Substitutions in an Antibody Fv Against a Bacteroidota VWA Domain-Containing Protein

Target, a VWA domain-containing protein from Bacteroidota: MRIILLLADTQGWLNEMGSQVIHSIQTAAKKLFSNKTYRLSVTAFAHIIERHYYKTLRHPGTGKFDVSLSEILQLIKDAATIDPQPMKGSVYFKRSLALSTAIGINKNGESSHTLTVISDEAGNIITAYPE
Starting antibody Fv, VH and VL: VH: QVQLQQSGAELMNPGASVKISCKSTGYTITNGFMEWVKQRPGHGLEWMGEIYEKVGYINHNEKFKGKAIFTADASSNTAYMELSSLTSEDSAVYYCARGLYTEDTTSVYWGQGTLVTVSA VL: DVLMTQTPLSLPVSLGDQASISCRSSQTLLNELDTNLLEWYLQKPGQSPKLLIYKASNRNSGVPDRVSGSGSGTDFTLKISRVEAEDLGVYYCFQPFQTPSTFGGGTKLEIK

Modelled complex:
Amino acid sequence: MRIILLLADTQGWLNEMGSQVIHSIQTAAKKLFSNKTYRLSVTAFAHIIERHYYKTLRHPGTGKFDVSLSEILQLIKDAATIDPQPMKGSVYFKRSLALSTAIGINKNGESSHTLTVISDEAGNIITAYPE
Amino acid sequence: QVQLQQSGAELMNPGASVKISCKSTGYTITNGFMEWVKQRPGHGLEWMGEIYEKVGYINHNEKFKGKAIFTADASSNTAYMELSSLTSEDSAVYYCARGLYTEDTTSVYWGQGTLVTVSA
Amino acid sequence: DVLMTQTPLSLPVSLGDQASISCRSSQTLLNELDTNLLEWYLQKPGQSPKLLIYKASNRNSGVPDRVSGSGSGTDFTLKISRVEAEDLGVYYCFQPFQTPSTFGGGTKLEIK
Repeated sequence: MRIILLLADTQGWLNEMGSQVIHSIQTAAKKLFSNKTYRLSVTAFAHIIERHYYKTLRHPGTGKFDVSLSEILQLIKDAATIDPQPMKGSVYFKRSLALSTAIGINKNGESSHTLTVISDEAGNIITAYPE
Repeated sequence: QVQLQQSGAELMNPGASVKISCKSTGYTITNGFMEWVKQRPGHGLEWMGEIYEKVGYINHNEKFKGKAIFTADASSNTAYMELSSLTSEDSAVYYCARGLYTEDTTSVYWGQGTLVTVSA
Repeated sequence: DVLMTQTPLSLPVSLGDQASISCRSSQTLLNELDTNLLEWYLQKPGQSPKLLIYKASNRNSGVPDRVSGSGSGTDFTLKISRVEAEDLGVYYCFQPFQTPSTFGGGTKLEIK
């Protein structure tokens, strides 16, 4: 697995988040949270922020969260109860969580009330975004 | 080695039903998508739908809803497609196909095809 | 539905020629993970289709390097740098991304 290189502005936000949100992550686990079938690593969350957070500009044309990093983390945790569905043409699975309030802008520029979380079959989270 | 063996050719009367089997060897058929494809003589390939039995996921091309039913049986490692209310428009070769995915690669295995002929 | 438009419908060539086949989709095939879910198949008479290219540009095992795929989003191309007899048949593009999955109309590669 290639290590994802973070730009200084993204890296600064991740360091601040690390001191406030992920300080309690066990060294051996290197995860923000985990249960039997659903896990988020620090690396996966950094990837989500680099790609899908409204303050980052590296990936124009993707869905962008416009809520706080803590809220993004909580939204991802809330999707744990959703039964994953297989994604066509791939090894991955998708969870869709419908919400009453907007969480950002989807790739079409529309206000989004739907969180999508993508994982492998074992529940290791790959990415998440407003759909 | 993944191999998909389909049941043999069928000659059917109009209005009848036919069930085509697709037996897998070398891989568990229910733990992934099984695709069904129609090809009328002299025509291109037409996607009919798919089943991922382990997770209960079935999708149809809208054109084939009510015409085709997809099932799979883990104990025999066999997928099935049943066609009902046969007409001459159902005369075709039918294929099953299975995609096998890793993070890096895609493989797709096809059955040999099953010719269904519906008499006039 | 995602409409898949292949051109040309028929491509007569001499052995050794370069061949180029276009496939255009009515919607982007670039998925949420920046992967182009576009496949190319070759079907020879009396045979099942065989996968040549997956994810727009990756050759399937056993496919010679004279066969290549390129493109992104909605515009894709299959090229054969030096056509051999084993390359003759009908080529289909296919998107497994959106439901219903859809094939292009096919391109028959045949001898002049």

Every effect on binding described here rests on a computed interface score, not an experiment, and the structures are likewise models; residue numbers run sequentially along each chain.

1. The first design, built on the starting Fv as incumbent, carried two VL substitutions: leucine 33 to isoleucine in CDR-L1 and phenylalanine 97 to glutamate in CDR-L3. In the incumbent, VL Leu33 packed against target Tyr92 and Ile118, while VL Phe97 only grazed target Lys88. The pair was predicted to be severely damaging, and the incumbent stayed. The model no longer settled on a reliable placement of the binder, so no new contacts could be read. Isoleucine is as nonpolar as leucine, and glutamate should tolerate a nearby lysine, so simple chemistry does not explain the size of the loss.

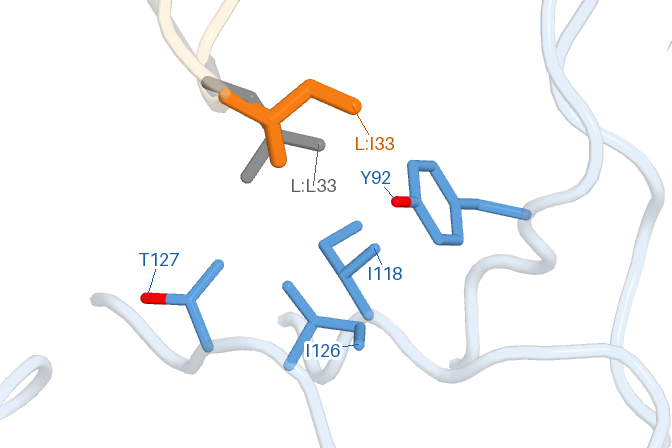
VL leucine 33 to isoleucine, with the old side chain in gray, the new one in orange and target residues Tyr92, Ile118, Ile126 and Thr127 in blue. These views use one predicted model apiece and draw its polar contacts as dashes; the text goes by what most predictions agree on, which may be fewer bonds.

2. The second design combined VH tyrosine 57 to phenylalanine, in CDR-H2, with VL threonine 99 to isoleucine, in CDR-L3. VH Tyr57 had packed on target Pro86, and VL Thr99 had made only marginal contact with target Lys88. This design ranked lower than the incumbent, which was kept. Again the modelled complex was too uncertain to show what the new residues touched. The first substitution removed a hydroxyl and the second replaced a polar side chain with a nonpolar one; nothing here separated their effects.

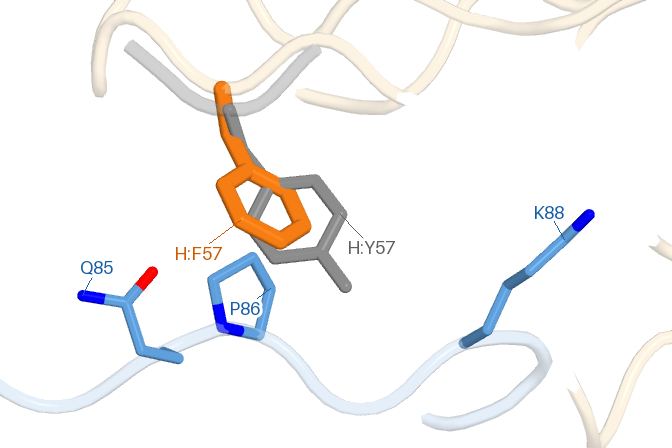
VH tyrosine 57 to phenylalanine, with target residues Gln85, Pro86 and Lys88.

3. Next came VH leucine 100 to isoleucine, in CDR-H3, together with VL threonine 35 to aspartate, in CDR-L1. Neither original residue held a lasting contact with the target. The prediction was a gain, and this design became the incumbent. The new residues did not touch the target either. The one recorded difference lay elsewhere, where VH Tyr52 now also packed on target Phe93. Any benefit was therefore probably indirect, and the contacts do not show which substitution supplied it.

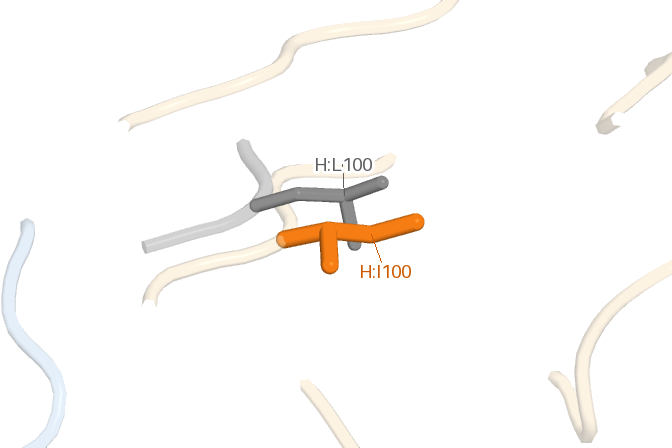
VH leucine 100 to isoleucine, with no target residue close enough to be drawn.

4. Two aromatic VH residues were then exchanged: phenylalanine 33 to tryptophan in CDR-H1 and tyrosine 101 to histidine in CDR-H3. VH Phe33 had packed on target Pro86 and Lys88, and VH Tyr101 on target Gly89, Ser90 and Val91. The design ranked below the incumbent and was set aside. VH Trp33 kept Pro86 but lost Lys88, whereas VH His101 retained all three of its neighbors and VH Tyr57 gained contact with target Gln85. The bulkier tryptophan may have fitted less well, although the histidine could have contributed.

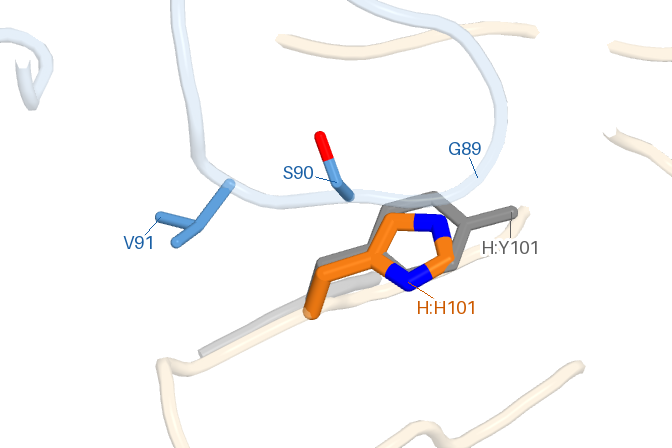
VH tyrosine 101 to histidine, with target residues Gly89, Ser90 and Val91.

5. Two polar VL positions changed in the fifth design: aspartate 34 to glutamate in CDR-L1 and serine 101 to histidine in CDR-L3. VL Asp34 had formed a salt bridge with target Arg51, and VL Ser101 a hydrogen bond with target Lys88. A large predicted loss followed, leaving the incumbent in place. No dependable arrangement of the complex emerged, so the fate of both contacts is unknown. Because glutamate keeps the negative charge, its extra length is one possible reason; the larger histidine is another.

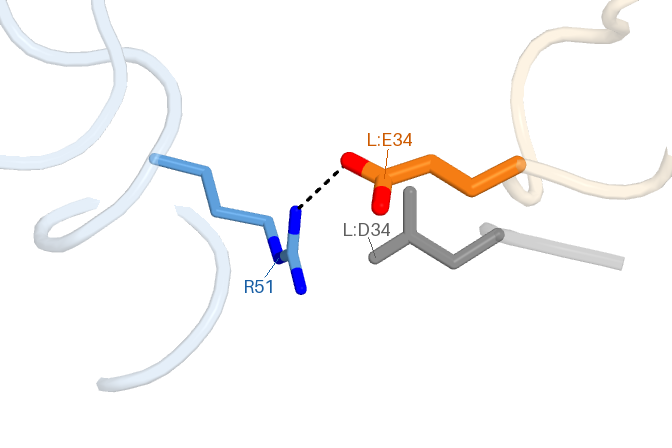
VL aspartate 34 to glutamate, with target residue Arg51.

6. The sixth design altered neighbors in CDR-H2, taking VH valine 55 to alanine and VH glycine 56 to lysine. VH Val55 had packed on target Leu32, Pro86 and Phe93; VH Gly56 had no stable target contact. Together they were predicted to be damaging, and the incumbent was retained. VH Ala55 reached only Pro86, VH Lys56 found no steady partner, and VH Tyr52 lost its contact with Phe93. Alanine's smaller nonpolar surface plausibly contributed, but the role of the added lysine remained unresolved.

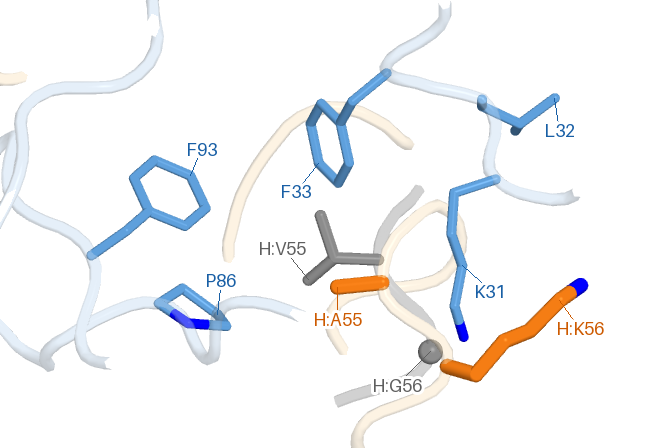
VH valine 55 to alanine and glycine 56 to lysine, with target residues Lys31, Leu32, Phe33, Pro86 and Phe93.

7. In the VL, leucine 33 to serine in CDR-L1 was paired with proline 96 to alanine in CDR-L3. VL Leu33 packed on target Tyr92 in the incumbent, and VL Pro96 on target Gly89. The predicted loss was large, so the design was not carried forward. The model gave no trustworthy view of the replacements at the interface. Both were smaller than the residues they replaced, and serine is also polar, so lost nonpolar surface is a reasonable inference.

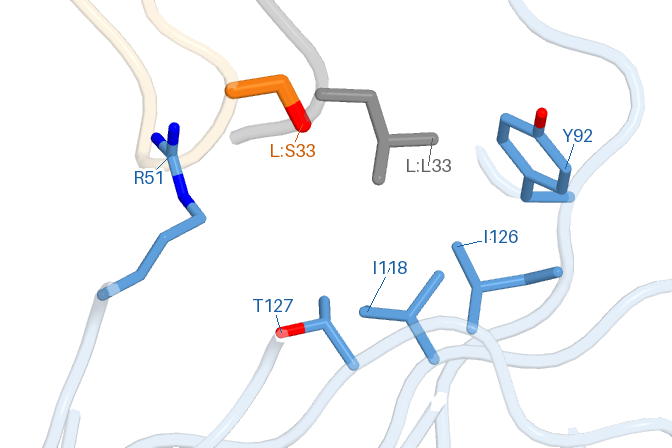
VL leucine 33 to serine, with target residues Arg51, Tyr92, Ile118, Ile126 and Thr127.

8. Two acidic residues were replaced next, with VH glutamate 103 to leucine in CDR-H3 and VL glutamate 32 to aspartate in CDR-L1. VH Glu103 had made only slight contact with target Val91 and Tyr92. VL Glu32 had packed on target Ile118 and Tyr129 and hydrogen-bonded to Tyr129, though it also lay near the like-charged target Glu131. The design ranked far lower than the incumbent, which stood. VH Leu103 now packed on Tyr92. VL Asp32 kept its Tyr129 contacts and gained a backbone hydrogen bond to target Arg51, but no longer packed on Ile118. Aspartate's shorter side chain may account for that lost packing, but the pair does not show which substitution caused the fall.

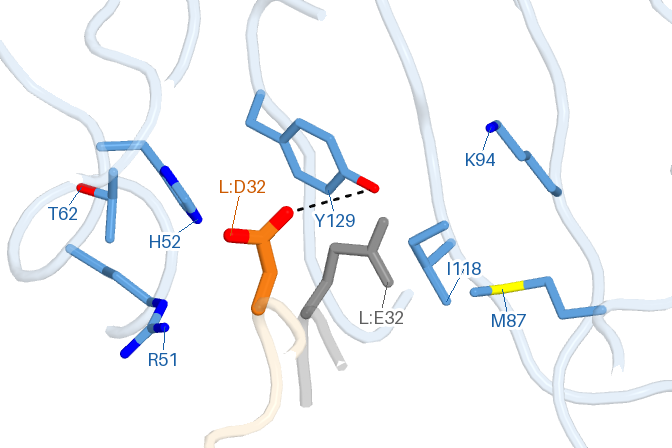
VL glutamate 32 to aspartate, with target residues Arg51, His52, Thr62, Met87, Lys94, Ile118 and Tyr129.

9. The ninth design changed VH glutamate 50 to aspartate, in CDR-H2, and VH threonine 102 to methionine, in CDR-H3. VH Glu50 had held a salt bridge with target Lys88, while VH Thr102 merely brushed target Val91. It was predicted to be disadvantageous, and the incumbent remained. Yet VH Asp50 preserved the salt bridge, VH Glu35 added another to Lys88, and VH Met102 stayed marginal. Packing of VH Tyr52 on Phe93 and of VH Tyr101 on Val91 disappeared, as did the like-charge approach of VL Glu32 to Glu131. These mixed changes do not clearly explain the loss.

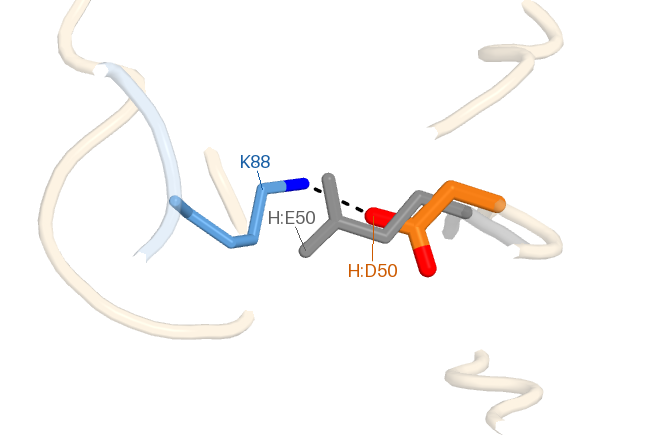
VH glutamate 50 to aspartate, with target residue Lys88.

10. VH tyrosine 57 to phenylalanine returned, this time with VL proline 96 to isoleucine. The incumbent's VH Tyr57 packed on target Pro86 and its VL Pro96 on target Gly89. This combination was predicted to be advantageous and became the incumbent. VH Phe57 packed on target Gln85, and VL Ile96 on target Lys88. VH Glu35 gained a salt bridge with Lys88, while the backbones of VL Leu30 and VL Glu32 gained hydrogen bonds to target Lys107 and Arg51. The same two packing contacts vanished as in the ninth design, so their absence alone did not dictate rank. The added polar contacts may have helped, but the two substitutions cannot be credited separately.

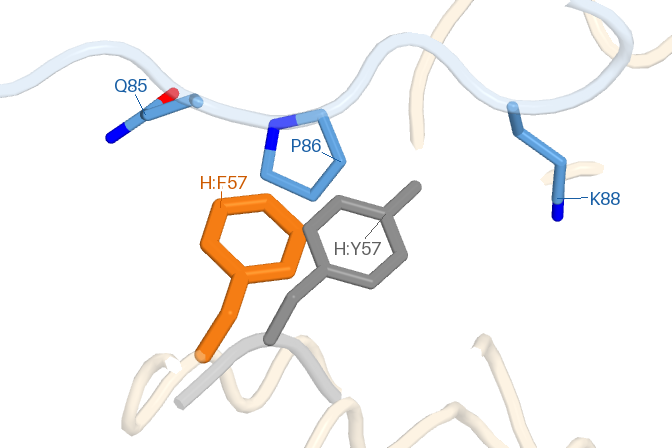
VH tyrosine 57 to phenylalanine, with target residues Gln85, Pro86 and Lys88.

11. VH glycine 56 to asparagine, in CDR-H2, accompanied VH glutamate 103 to leucine, in CDR-H3. VH Gly56 had no lasting target contact, and VH Glu103 touched target Val91 and Tyr92 only lightly. The design ranked higher and replaced the incumbent. VH Leu103 packed on both Val91 and Tyr92, whereas VH Asn56 still made no steady contact. Elsewhere, VH Phe33 reached target Met87 and VH Lys54 formed a salt bridge with target Glu121. Leucine probably suited this nonpolar and aromatic pair better than a charged side chain, though asparagine's share is unknown.

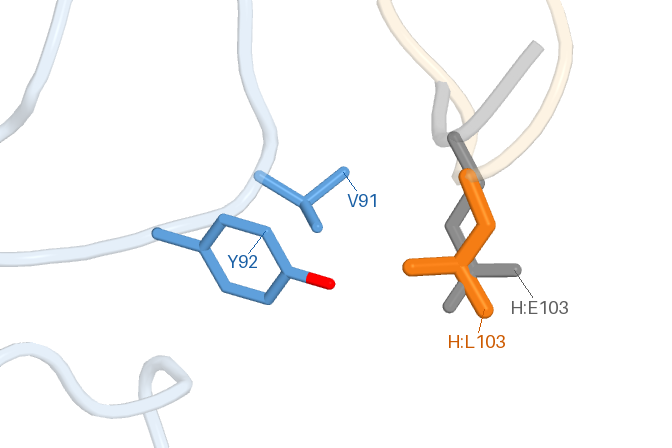
VH glutamate 103 to leucine, with target residues Val91 and Tyr92.

12. The CDR-L1 acids were both removed in the twelfth design, through VL glutamate 32 to methionine and VL aspartate 34 to glycine. VL Glu32 had packed on target His52, Thr62, Lys107 and Tyr129, with a backbone hydrogen bond to Arg51 and a side-chain hydrogen bond to the backbone of target Gly63. VL Asp34 had paired with Arg51. A loss was predicted, and the incumbent held. VL Met32 retained packing on Thr62, Lys107 and Tyr129 but neither hydrogen bond, and VL Gly34 touched nothing steadily. Losing the negative charge opposite Arg51 is a likely contributor.

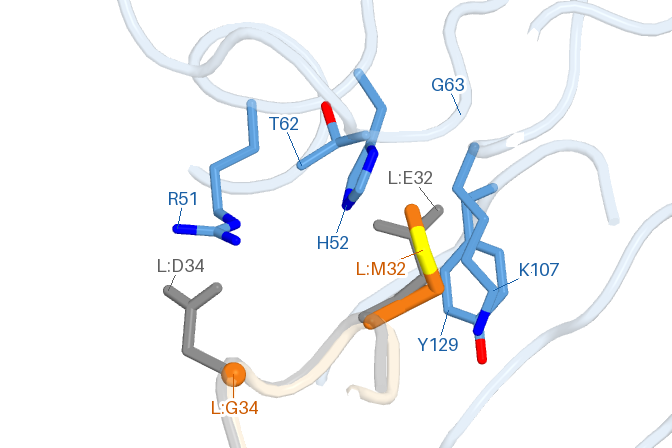
VL glutamate 32 to methionine and aspartate 34 to glycine, with target residues Arg51, His52, Thr62, Gly63, Lys107 and Tyr129.

13. VH tyrosine 52 to phenylalanine, in CDR-H2, was joined by VL aspartate 34 to leucine. VH Tyr52 had packed on target Pro86, and VL Asp34 had formed its salt bridge with target Arg51. The design ranked lower, leaving the incumbent unchanged. VH Phe52 still packed on Pro86, while VL Leu34 packed on Arg51 without being able to pair with its charge. That missing charge pair probably mattered, although the tyrosine hydroxyl was lost at the same time.

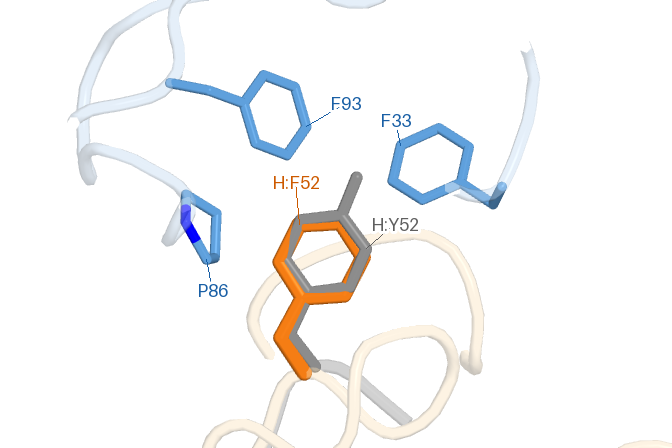
VH tyrosine 52 to phenylalanine, with target residues Phe33, Pro86 and Phe93.

14. Two VL residues became tyrosine: leucine 33 in CDR-L1 and isoleucine 96 in CDR-L3. They had packed on target Tyr92 and Lys88, respectively. The double substitution was predicted to be strongly damaging and was not adopted. VL Tyr33 packed on target Thr127 instead of Tyr92, while VL Tyr96 kept Lys88 and added Gly89. The larger, more polar tyrosine may have been a poor replacement for leucine at position 33, but the paired change prevents a firm assignment.

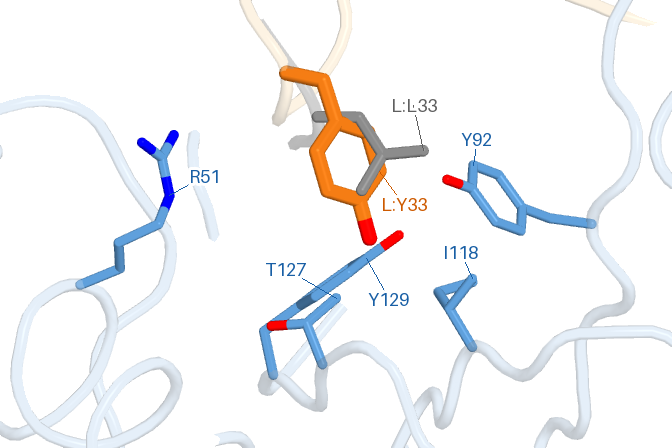
VL leucine 33 to tyrosine, with target residues Arg51, Tyr92, Ile118, Thr127 and Tyr129.

15. The last design revisited VH phenylalanine 33 to tryptophan and added VL serine 101 to glutamate. VH Phe33 had packed on target Pro86, Met87 and Lys88, and VL Ser101 had hydrogen-bonded to Lys88. The pair was predicted to be unfavorable, so the incumbent was kept. VH Trp33 lost Met87, VL Glu101 exchanged the hydrogen bond for a salt bridge with Lys88, and the VH Lys54 pairing with Glu121 disappeared. With two VH glutamates already paired to Lys88, a third acid may have added little.

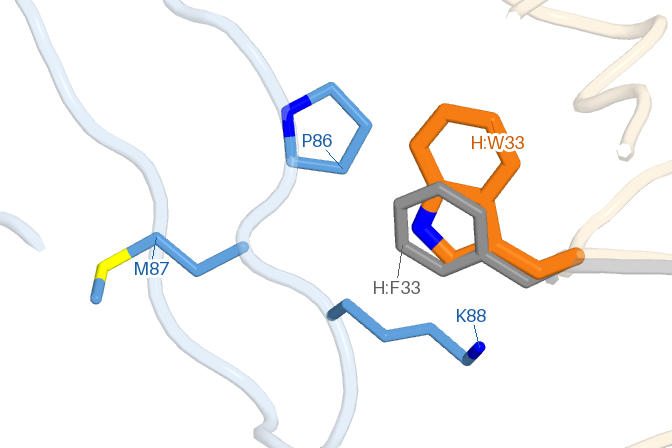
VH phenylalanine 33 to tryptophan, with target residues Pro86, Met87 and Lys88.

The eleventh design finished as the overall best, with a large predicted gain over the starting Fv. It combined VH Phe57, Asn56, Ile100 and Leu103 with VL Asp35 and Ile96.

Final Fv, VH and VL: VH: QVQLQQSGAELMNPGASVKISCKSTGYTITNGFMEWVKQRPGHGLEWMGEIYEKVNFINHNEKFKGKAIFTADASSNTAYMELSSLTSEDSAVYYCARGIYTLDTTSVYWGQGTLVTVSA VL: DVLMTQTPLSLPVSLGDQASISCRSSQTLLNELDDNLLEWYLQKPGQSPKLLIYKASNRNSGVPDRVSGSGSGTDFTLKISRVEAEDLGVYYCFQIFQTPSTFGGGTKLEIK

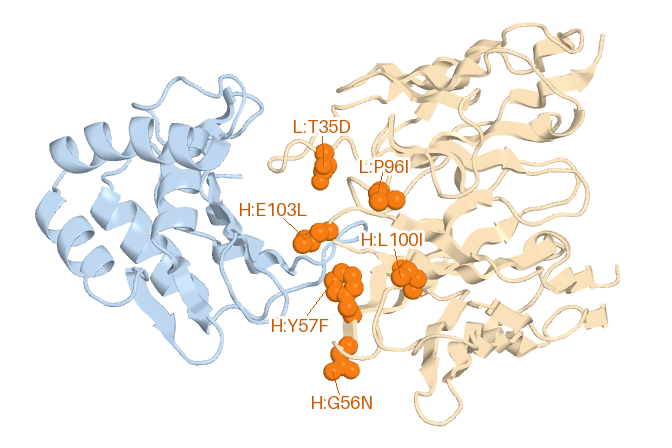
The whole final complex, with the target in pale blue, the binder in pale orange and the side chains that differ from the start as orange spheres.

What this target wants from a binder

The predictions favored acidic side chains facing the target's basic residues. VH Glu35 and Glu50 paired with Lys88, and VL Asp34 paired with Arg51. Glutamate, glycine and leucine at VL position 34 all accompanied losses, so aspartate is the safest choice there, though each was tested with a partner. At VL position 32, glutamate was favored over aspartate and methionine with the same reservation. VL Ser101 was best left as a small hydrogen-bonding residue near Lys88.

Around Pro86, the favored surface was aromatic and nonpolar: VH Phe33, Tyr52, Val55 and Phe57. Tryptophan at VH position 33 ranked lower in both pairings. Phenylalanine at VH position 57 appeared in one losing and one winning pair, so its value depended on context or on its partner. VH Tyr101 covered Gly89 and Ser90, while leucine at VH position 103 suited Val91 and Tyr92, despite one losing combination.

In the VL, the predictions favored keeping Leu33 against Tyr92: isoleucine, serine and tyrosine all came with large losses. Isoleucine at VL position 96 belonged to a winning pair, whereas alanine and tyrosine belonged to losing ones. The changes to avoid first are therefore those that remove the charge facing Arg51, shrink or enlarge VL Leu33, or widen VH Phe33. Because every design carried two substitutions, these remain computed preferences rather than isolated effects.